Client: The target is a polyketide cyclase/dehydrase from Pleosporomycetidae. Its site presents greasy aliphatic and aromatic side chains beside lysines and open loop backbone, so a binder has to cover the former while accommodating the latter.

The target sequence is: MSIVTTIDIASPPSQVRDKFLDFASLSKWHTSFFLSITPHGTLGPGQKLLVHFATGGQKMNPVIQQNTPTAFAWTGSIPFLFTGTHYFLFEESTAVPGGCRLTHSEEFSGALGWLMGGNAVAKQVGFAEKTRKGFEVFNADLKVACEKGD

The starting minibinder, 93 residues long, is: SDVLTEEDKAFLRRVAREFEKVRERRPGVGEDEFEEIIGQFVDLLYLILISEEEAGDESPAAEERHARFKRRIFRFLMKELRKEERKLRRARQ

Modelled complex:
Amino acid sequence: MSIVTTIDIASPPSQVRDKFLDFASLSKWHTSFFLSITPHGTLGPGQKLLVHFATGGQKMNPVIQQNTPTAFAWTGSIPFLFTGTHYFLFEESTAVPGGCRLTHSEEFSGALGWLMGGNAVAKQVGFAEKTRKGFEVFNADLKVACEKGD
Amino acid sequence: SDVLTEEDKAFLRRVAREFEKVRERRPGVGEDEFEEIIGQFVDLLYLILISEEEAGDESPAAEERHARFKRRIFRFLMKELRKEERKLRRARQ
Repeated sequence: MSIVTTIDIASPPSQVRDKFLDFASLSKWHTSFFLSITPHGTLGPGQKLLVHFATGGQKMNPVIQQNTPTAFAWTGSIPFLFTGTHYFLFEESTAVPGGCRLTHSEEFSGALGWLMGGNAVAKQVGFAEKTRKGFEVFNADLKVACEKGD
Repeated sequence: SDVLTEEDKAFLRRVAREFEKVRERRPGVGEDEFEEIIGQFVDLLYLILISEEEAGDESPAAEERHARFKRRIFRFLMKELRKEERKLRRARQ
């Protein structure tokens, strides 16, 4: 079960990734979905982040799952019930020469992973759509930040 | 608003039914451990249930309303879980 968004950015994948990972500067170009992302330590797999969402001022402390030249991901979980993994993939764009195809997604699993899907009660549909819109706004802000920084 | 709508309640009843099925398959996990897990889960349910208008209000007054909303979610869910536990216990008799 997942939410998937994509955007093409006129900046090389490595530069988009570097812009994204400069979390200290995040609030200079984006505030509507993530208020802040703060590493507890390094950005290596197994290390924790503090993710402060705009929605209701919610804070989570997920664990970094991946940090490679093409992927950054973190995982939050509730024992026995739910795992959510938040992905950012930085790949070469086929639509924009020399550019980046950003894939920004969330995967849900576990016994109650269906709660986050878009195919259940009306409230779940609303949450999935709100989350998708938030991802799309974040992606657009990152695009502007990367392209403006030329 | 910090109140549960009838739609919110219907959603939480479904959550309670599915959660209790998970709990039933884990008889070695005690009541205190499950209550703590539910507390963690309320933060997720809050994100699902909070309206866009309320979520966007960052004022100090809104912070207290959000905390009250989380407490309402927790209390309602616990009530529904106890109901589901009794239903499943009776069904085995």

Consultant: The complexes are models, and every binding outcome is predicted from them rather than measured. Each design is compared with the parent sequence, meaning the best so far, and only an improvement replaces it.

Client: The binder's Glu18 rests against target Trp114, while its Lys70 grazes target Gln58. Does p.Glu18Ala + p.Lys70Ala weaken or strengthen the association?

Consultant: It is predicted to weaken it, and no reliable binding arrangement emerges. Alanine may be too short to cover the tryptophan, but the two mutations cannot be separated here.

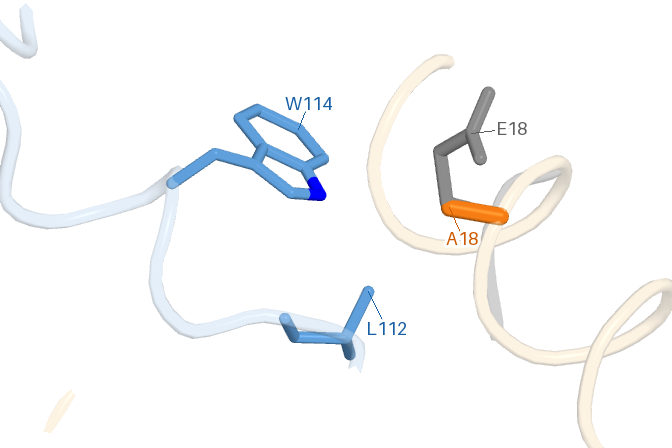
Binder p.Glu18Ala is overlaid on the parent pose near target Leu112 and Trp114, with the old side chain gray, the new one orange and target residues blue. Dashes in these pictures mark polar contacts in a single prediction; a bond that most other predictions lack is treated as absent in the text.

Client: Phe19, in the binder's first helix, touches target Leu81 and Leu112. Does p.Phe19Trp weaken or strengthen binding?

Consultant: Neither; predicted binding is steady. Trp19 keeps only Leu81, and nearby contacts rearrange. The larger ring seems to fit without adding anything.

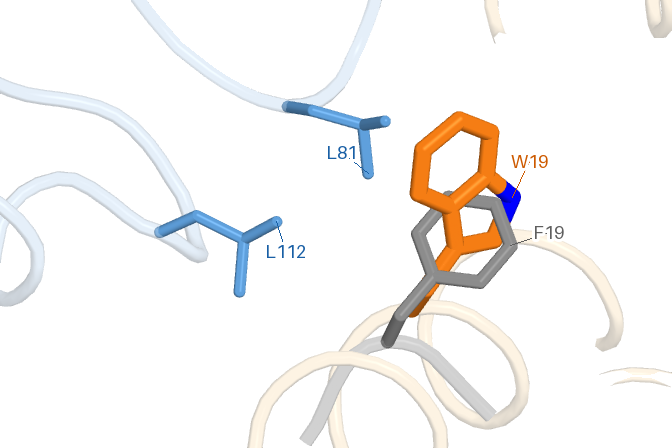
Binder p.Phe19Trp is shown with target Leu81 and Leu112.

Client: Binder Phe19 meets those leucines, and Arg26, in the following loop, lies against target Phe80. Is p.Phe19Val + p.Arg26His a downgrade from the parent sequence?

Consultant: Yes, a large predicted downgrade. The binder's placement becomes too uncertain for contacts to explain the loss or single out either mutation.

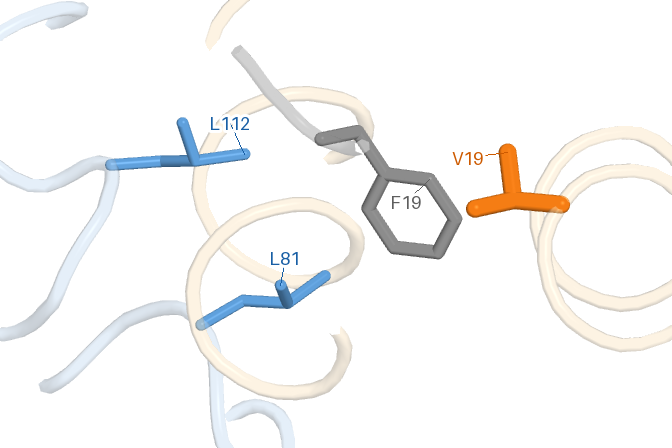
Binder p.Phe19Val is overlaid on the parent pose near target Leu81 and Leu112.

Client: Phe41, in the binder's second helix, contacts target Ile78, Leu81, Leu112 and Leu115. Is p.Phe41Trp favourable or unfavourable?

Consultant: Neither; it looks neutral in the model. Trp41 meets target Ile78, Phe80 and Leu81 and hydrogen-bonds to the Pro79 backbone. The binder shifts and its Phe19 loses both leucines, perhaps cancelling the new bond's benefit.

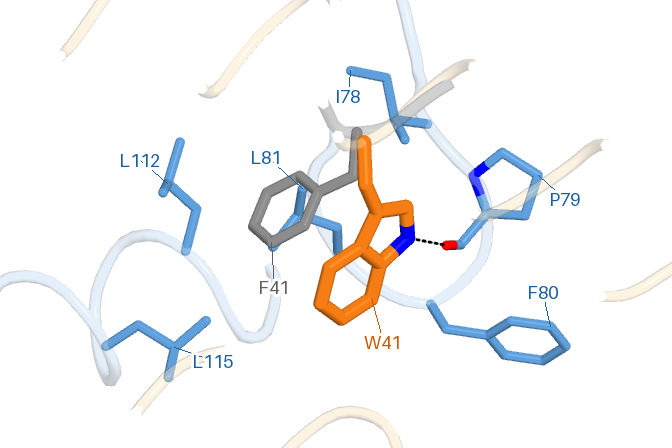
Binder p.Phe41Trp is shown with target Ile78, Pro79, Phe80, Leu81, Leu112 and Leu115.

Client: Binder Phe11, in the first helix, touches target Leu115 and Val121, while binder loop residue Glu58 has no steady partner. Does p.Phe11Leu + p.Glu58Gln hurt or help?

Consultant: It helps predicted binding, and both mutations enter the parent sequence. Leu11 keeps those contacts and adds target Trp114 and Gln124, while binder Gln58 hydrogen-bonds to the backbone of target Ala54. Leucine may fit better than a flat ring, and glutamine can donate a hydrogen bond where glutamate cannot. Either could explain the gain.

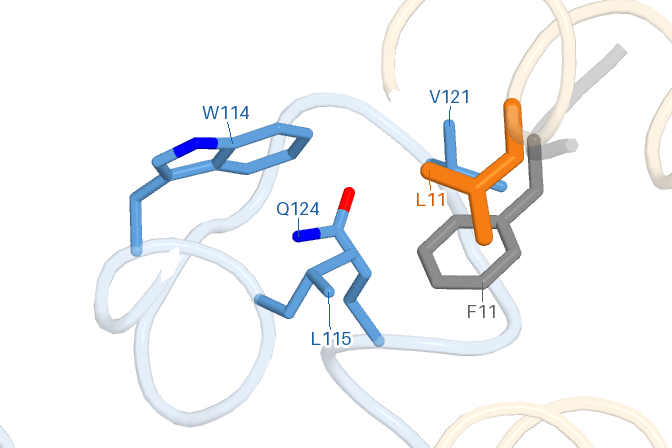
Binder p.Phe11Leu is shown with target Trp114, Leu115, Val121 and Gln124.

Client: Binder Phe41 still sits among target Ile78, Leu81, Leu112 and Leu115. Does p.Phe41Leu weaken or strengthen the association?

Consultant: It strengthens the modelled association and is carried forward. Leu41 touches only Leu112, so the contacts do not explain the gain. A smaller side chain may let the helix settle more comfortably, although tryptophan carries no apparent penalty.

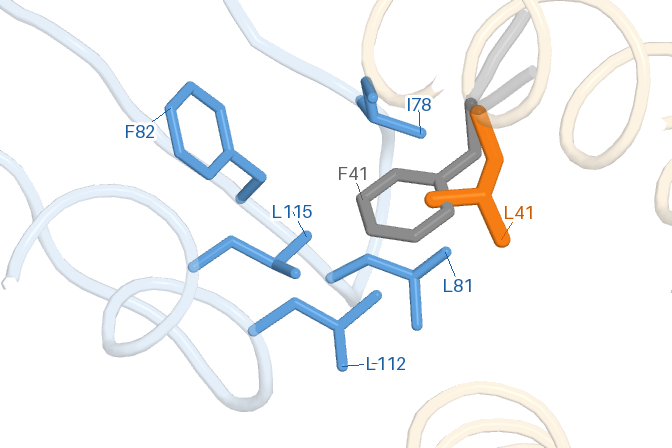
Binder p.Phe41Leu is shown with target Ile78, Leu81, Phe82, Leu112 and Leu115.

Client: Glu33, in the binder's second helix, only brushes target Phe80. Does p.Glu33Trp weaken or strengthen binding?

Consultant: It weakens predicted binding. Trp33 lies against Phe80, but binder Val29 loses its contact with that ring, suggesting that tryptophan displaces an existing partner.

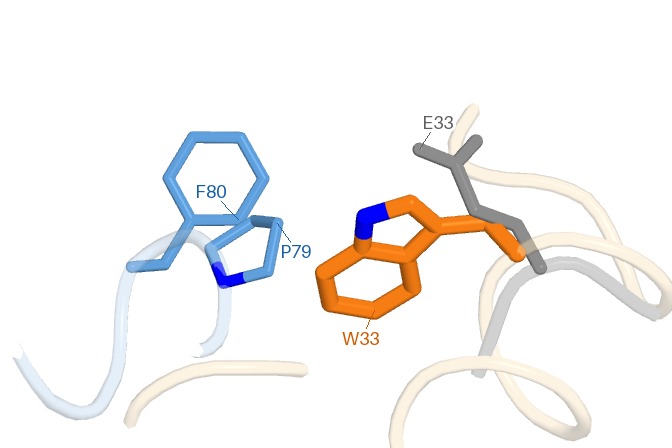
Binder p.Glu33Trp is shown with target Pro79 and Phe80.

Client: Further along that helix, Leu45 now touches target Leu115, and Leu49 makes a backbone hydrogen bond with target Lys123. Should p.Leu45Ile + p.Leu49Pro be considered a downgrade?

Consultant: Yes, a severe one by prediction. Ile45 hardly reaches Leu115, Pro49 has no stable contact, and binder Ile48 also loses Leu115. Proline lacks the amide hydrogen that a helix relies on, and isoleucine branches close to the backbone, so either may disturb this segment.

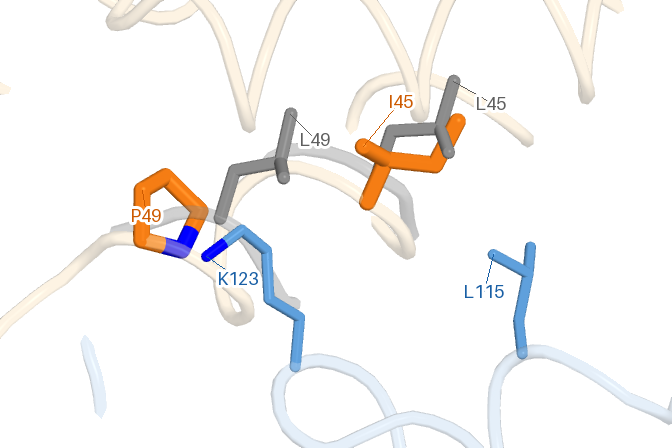
Binder p.Leu45Ile + p.Leu49Pro is shown with target Leu115 and Lys123.

Client: Gln40, on the same binder helix, leans on target Ile78. Is p.Gln40Met favourable or unfavourable?

Consultant: Neither; the prediction is neutral. Met40 keeps Ile78, and neighbours gain contacts while binder Ile37 loses target Leu81. Both side chains are long and flexible, and probably cover Ile78 similarly.

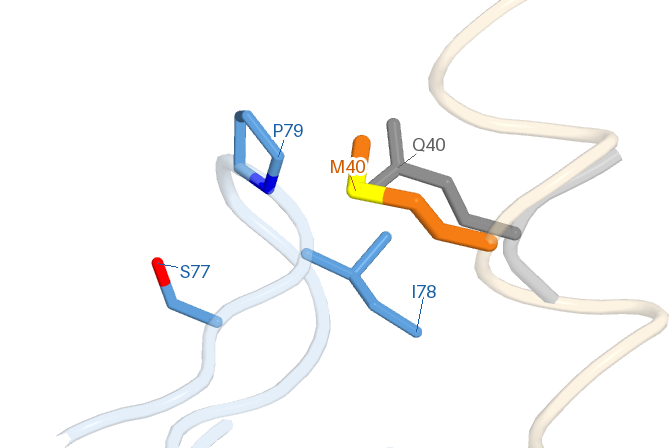
Binder p.Gln40Met is shown with target Ser77, Ile78 and Pro79.

Client: Binder Leu45 sits against target Leu115. Say whether p.Leu45Lys hurts or helps.

Consultant: It hurts predicted binding badly, leaving no dependable placement. The likely cost is pressing a charge against a greasy surface that cannot replace the water around it.

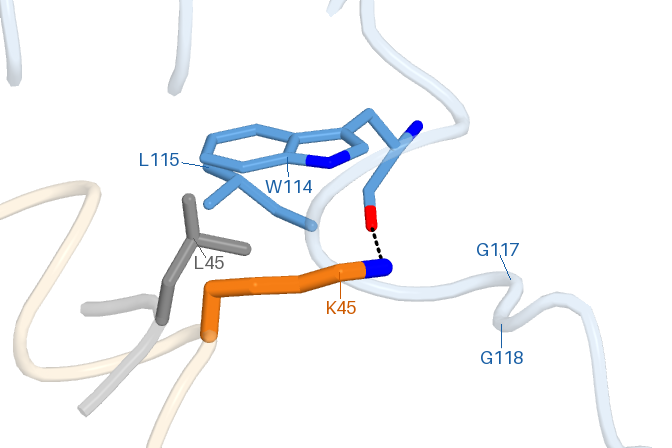
Binder p.Leu45Lys is overlaid on the parent pose near target Trp114 and Leu115.

Client: Binder Arg26 and Gln40 touch target Phe80 and Ile78, respectively. Does p.Arg26Ile + p.Gln40Ile weaken or strengthen the association?

Consultant: It greatly weakens the computed association. Both isoleucines keep those partners, yet binder Leu11 loses target Trp114 and Leu115. Stiffer, branched side chains may alter how the whole binder sits, though neither mutation is isolated.

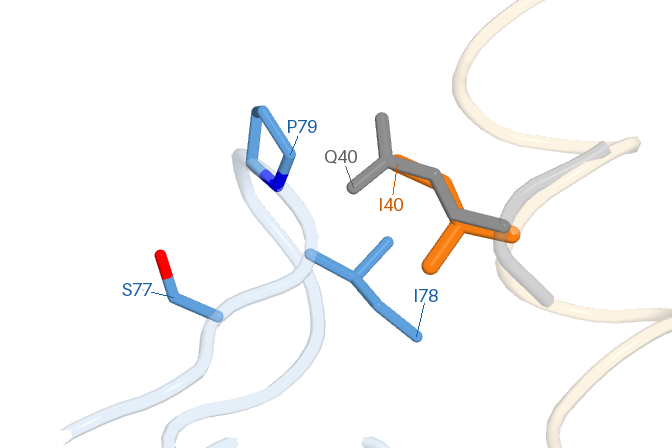
Binder p.Gln40Ile is shown with target Ser77, Ile78 and Pro79.

Client: Leu47, late in the binder's second helix, contacts target Gln58 and Phe127. Does p.Leu47Ile weaken or strengthen binding?

Consultant: Neither; expected binding holds steady. Ile47 retains both partners, so this spot seems to accept either shape.

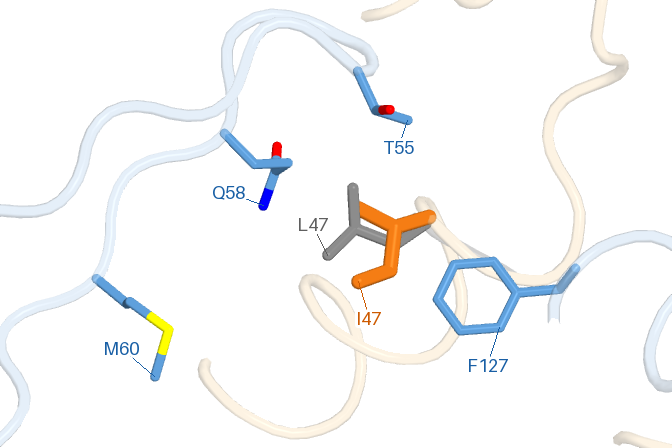
Binder p.Leu47Ile is shown with target Thr55, Gln58, Met60 and Phe127.

Client: Ala55, in the binder's third helix, shares a backbone-to-backbone hydrogen bond with target Gly56. Is p.Ala55Thr a downgrade?

Consultant: No, essentially a lateral move in the predictions. The new threonine touches the target's own Thr55 in place of that bond, plausibly an even trade.

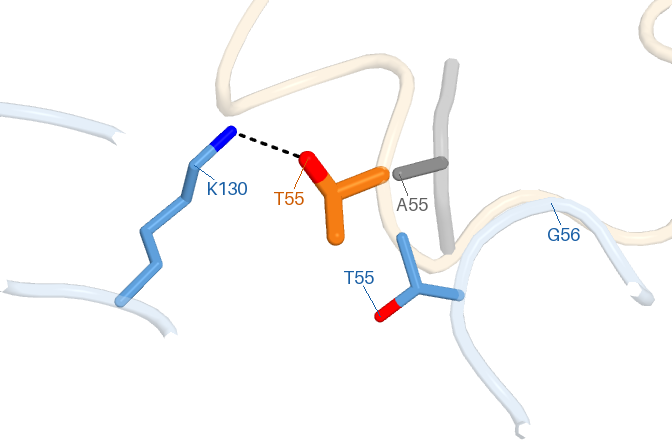
Binder p.Ala55Thr is shown with target Thr55, Gly56 and Lys130.

Client: Glu7, in the binder's first helix, touches target Val121 and hydrogen-bonds to the backbone of target Ala122. Is p.Glu7Asp favourable or unfavourable?

Consultant: Neither; it is computed to be neutral. The shorter aspartate keeps Val121 but loses the bond, which may be worth little where water can substitute.

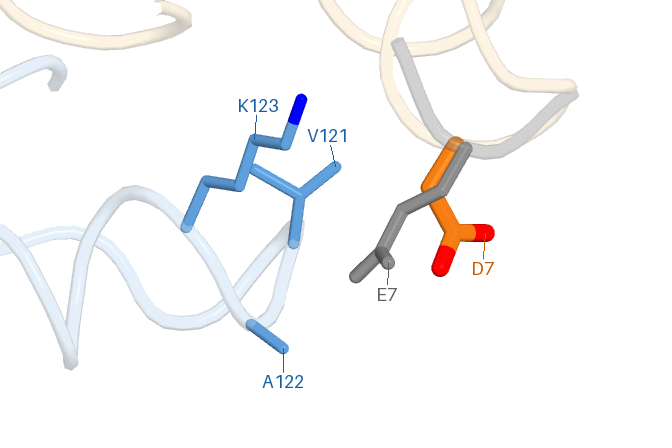
Binder p.Glu7Asp is shown with target Val121, Ala122 and Lys123.

Client: Binder Phe19 now touches only target Leu81. Does p.Phe19Val alone hurt or help?

Consultant: It helps predicted binding and joins the parent sequence. Val19 keeps Leu81, while binder Leu41 gains target Ile78 and binder Ile48 gains target Lys123. Less bulk may let the second helix approach more closely. This casts suspicion on p.Arg26His in the earlier pair, although the parent sequence has changed too.

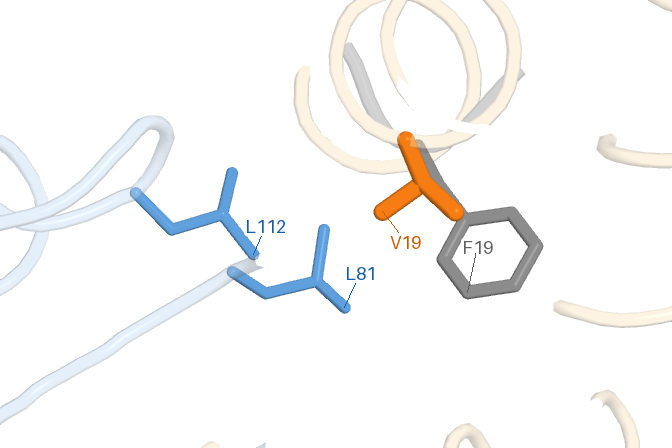
Binder p.Phe19Val is shown with target Leu81 and Leu112.

Client: Binder Leu11 contacts target Trp114, Leu115 and Val121, while binder loop residue Ile50 has no steady partner. Does p.Leu11Val + p.Ile50Tyr weaken or strengthen the association?

Consultant: It weakens it in the model. Val11 reaches only Val121, Tyr50 just skims target Lys130, and binder Ala55 loses its bond to target Gly56. Valine may be too short, but the tyrosine could share the blame.

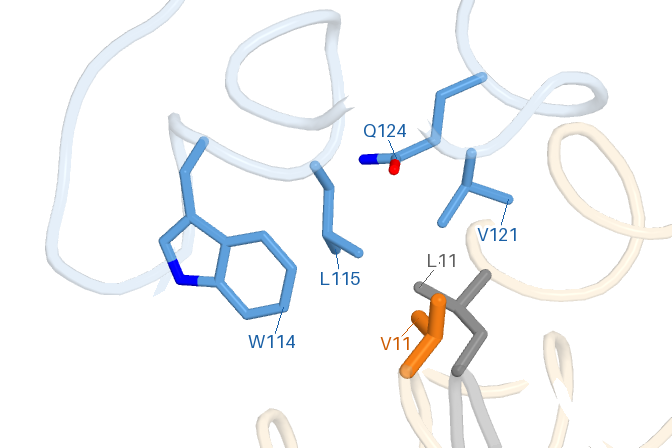
Binder p.Leu11Val is shown with target Trp114, Leu115, Val121 and Gln124.

Client: Val22, in the binder's first helix, nestles against target Phe80 and Leu81. Does p.Val22Phe weaken or strengthen binding?

Consultant: It weakens predicted binding. Phe22 has the same partners, so contacts alone give no explanation; the ring may crowd a space that valine already fills.

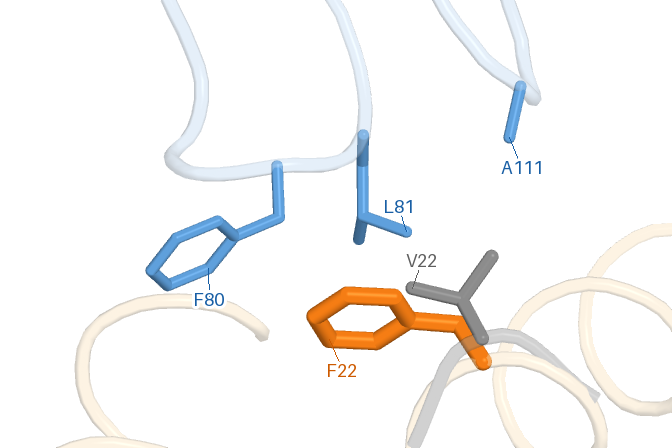
Binder p.Val22Phe is shown with target Phe80, Leu81 and Ala111.

Client: Which design ranks best overall?

Consultant: The one carrying p.Phe11Leu + p.Phe19Val + p.Phe41Leu + p.Glu58Gln. It is predicted to bind far better than the start, with a confidently modelled interface.

Its sequence is: SDVLTEEDKALLRRVAREVEKVRERRPGVGEDEFEEIIGQLVDLLYLILISEEEAGDQSPAAEERHARFKRRIFRFLMKELRKEERKLRRARQ

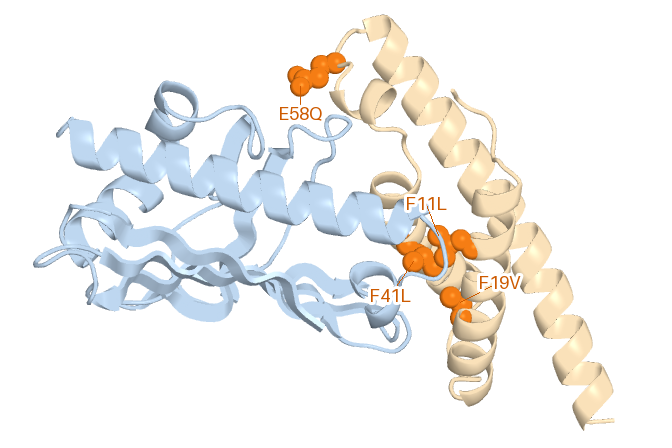
The final complex shows the target in pale blue and the binder in pale orange, with side chains that differ from the start as orange spheres.

Client: What does this target want from a binder?

Consultant: The predictions favour moderately sized aliphatic side chains on the binder's first two helices. Leu11 covers target Trp114, Leu115 and Val121, while Val19 and Val22 meet target Leu81. Along the second helix, Leu41, Leu44, Leu45, Leu47 and Ile48 span target Ile78, Phe82, Leu112, Leu115 and Phe127. Around this core, the favoured binder keeps Arg26 and Val29 against target Phe80, along with polar Glu18, Gln58 and Lys70, though none of these is tested alone.

Extra aromatic bulk brings no predicted benefit at binder positions 19 and 41, and a penalty at 22 and 33. The models also argue against a charged lysine at 45. Paired mutations suggest, less certainly, avoiding proline at 49, shortening Leu11 or replacing Arg26.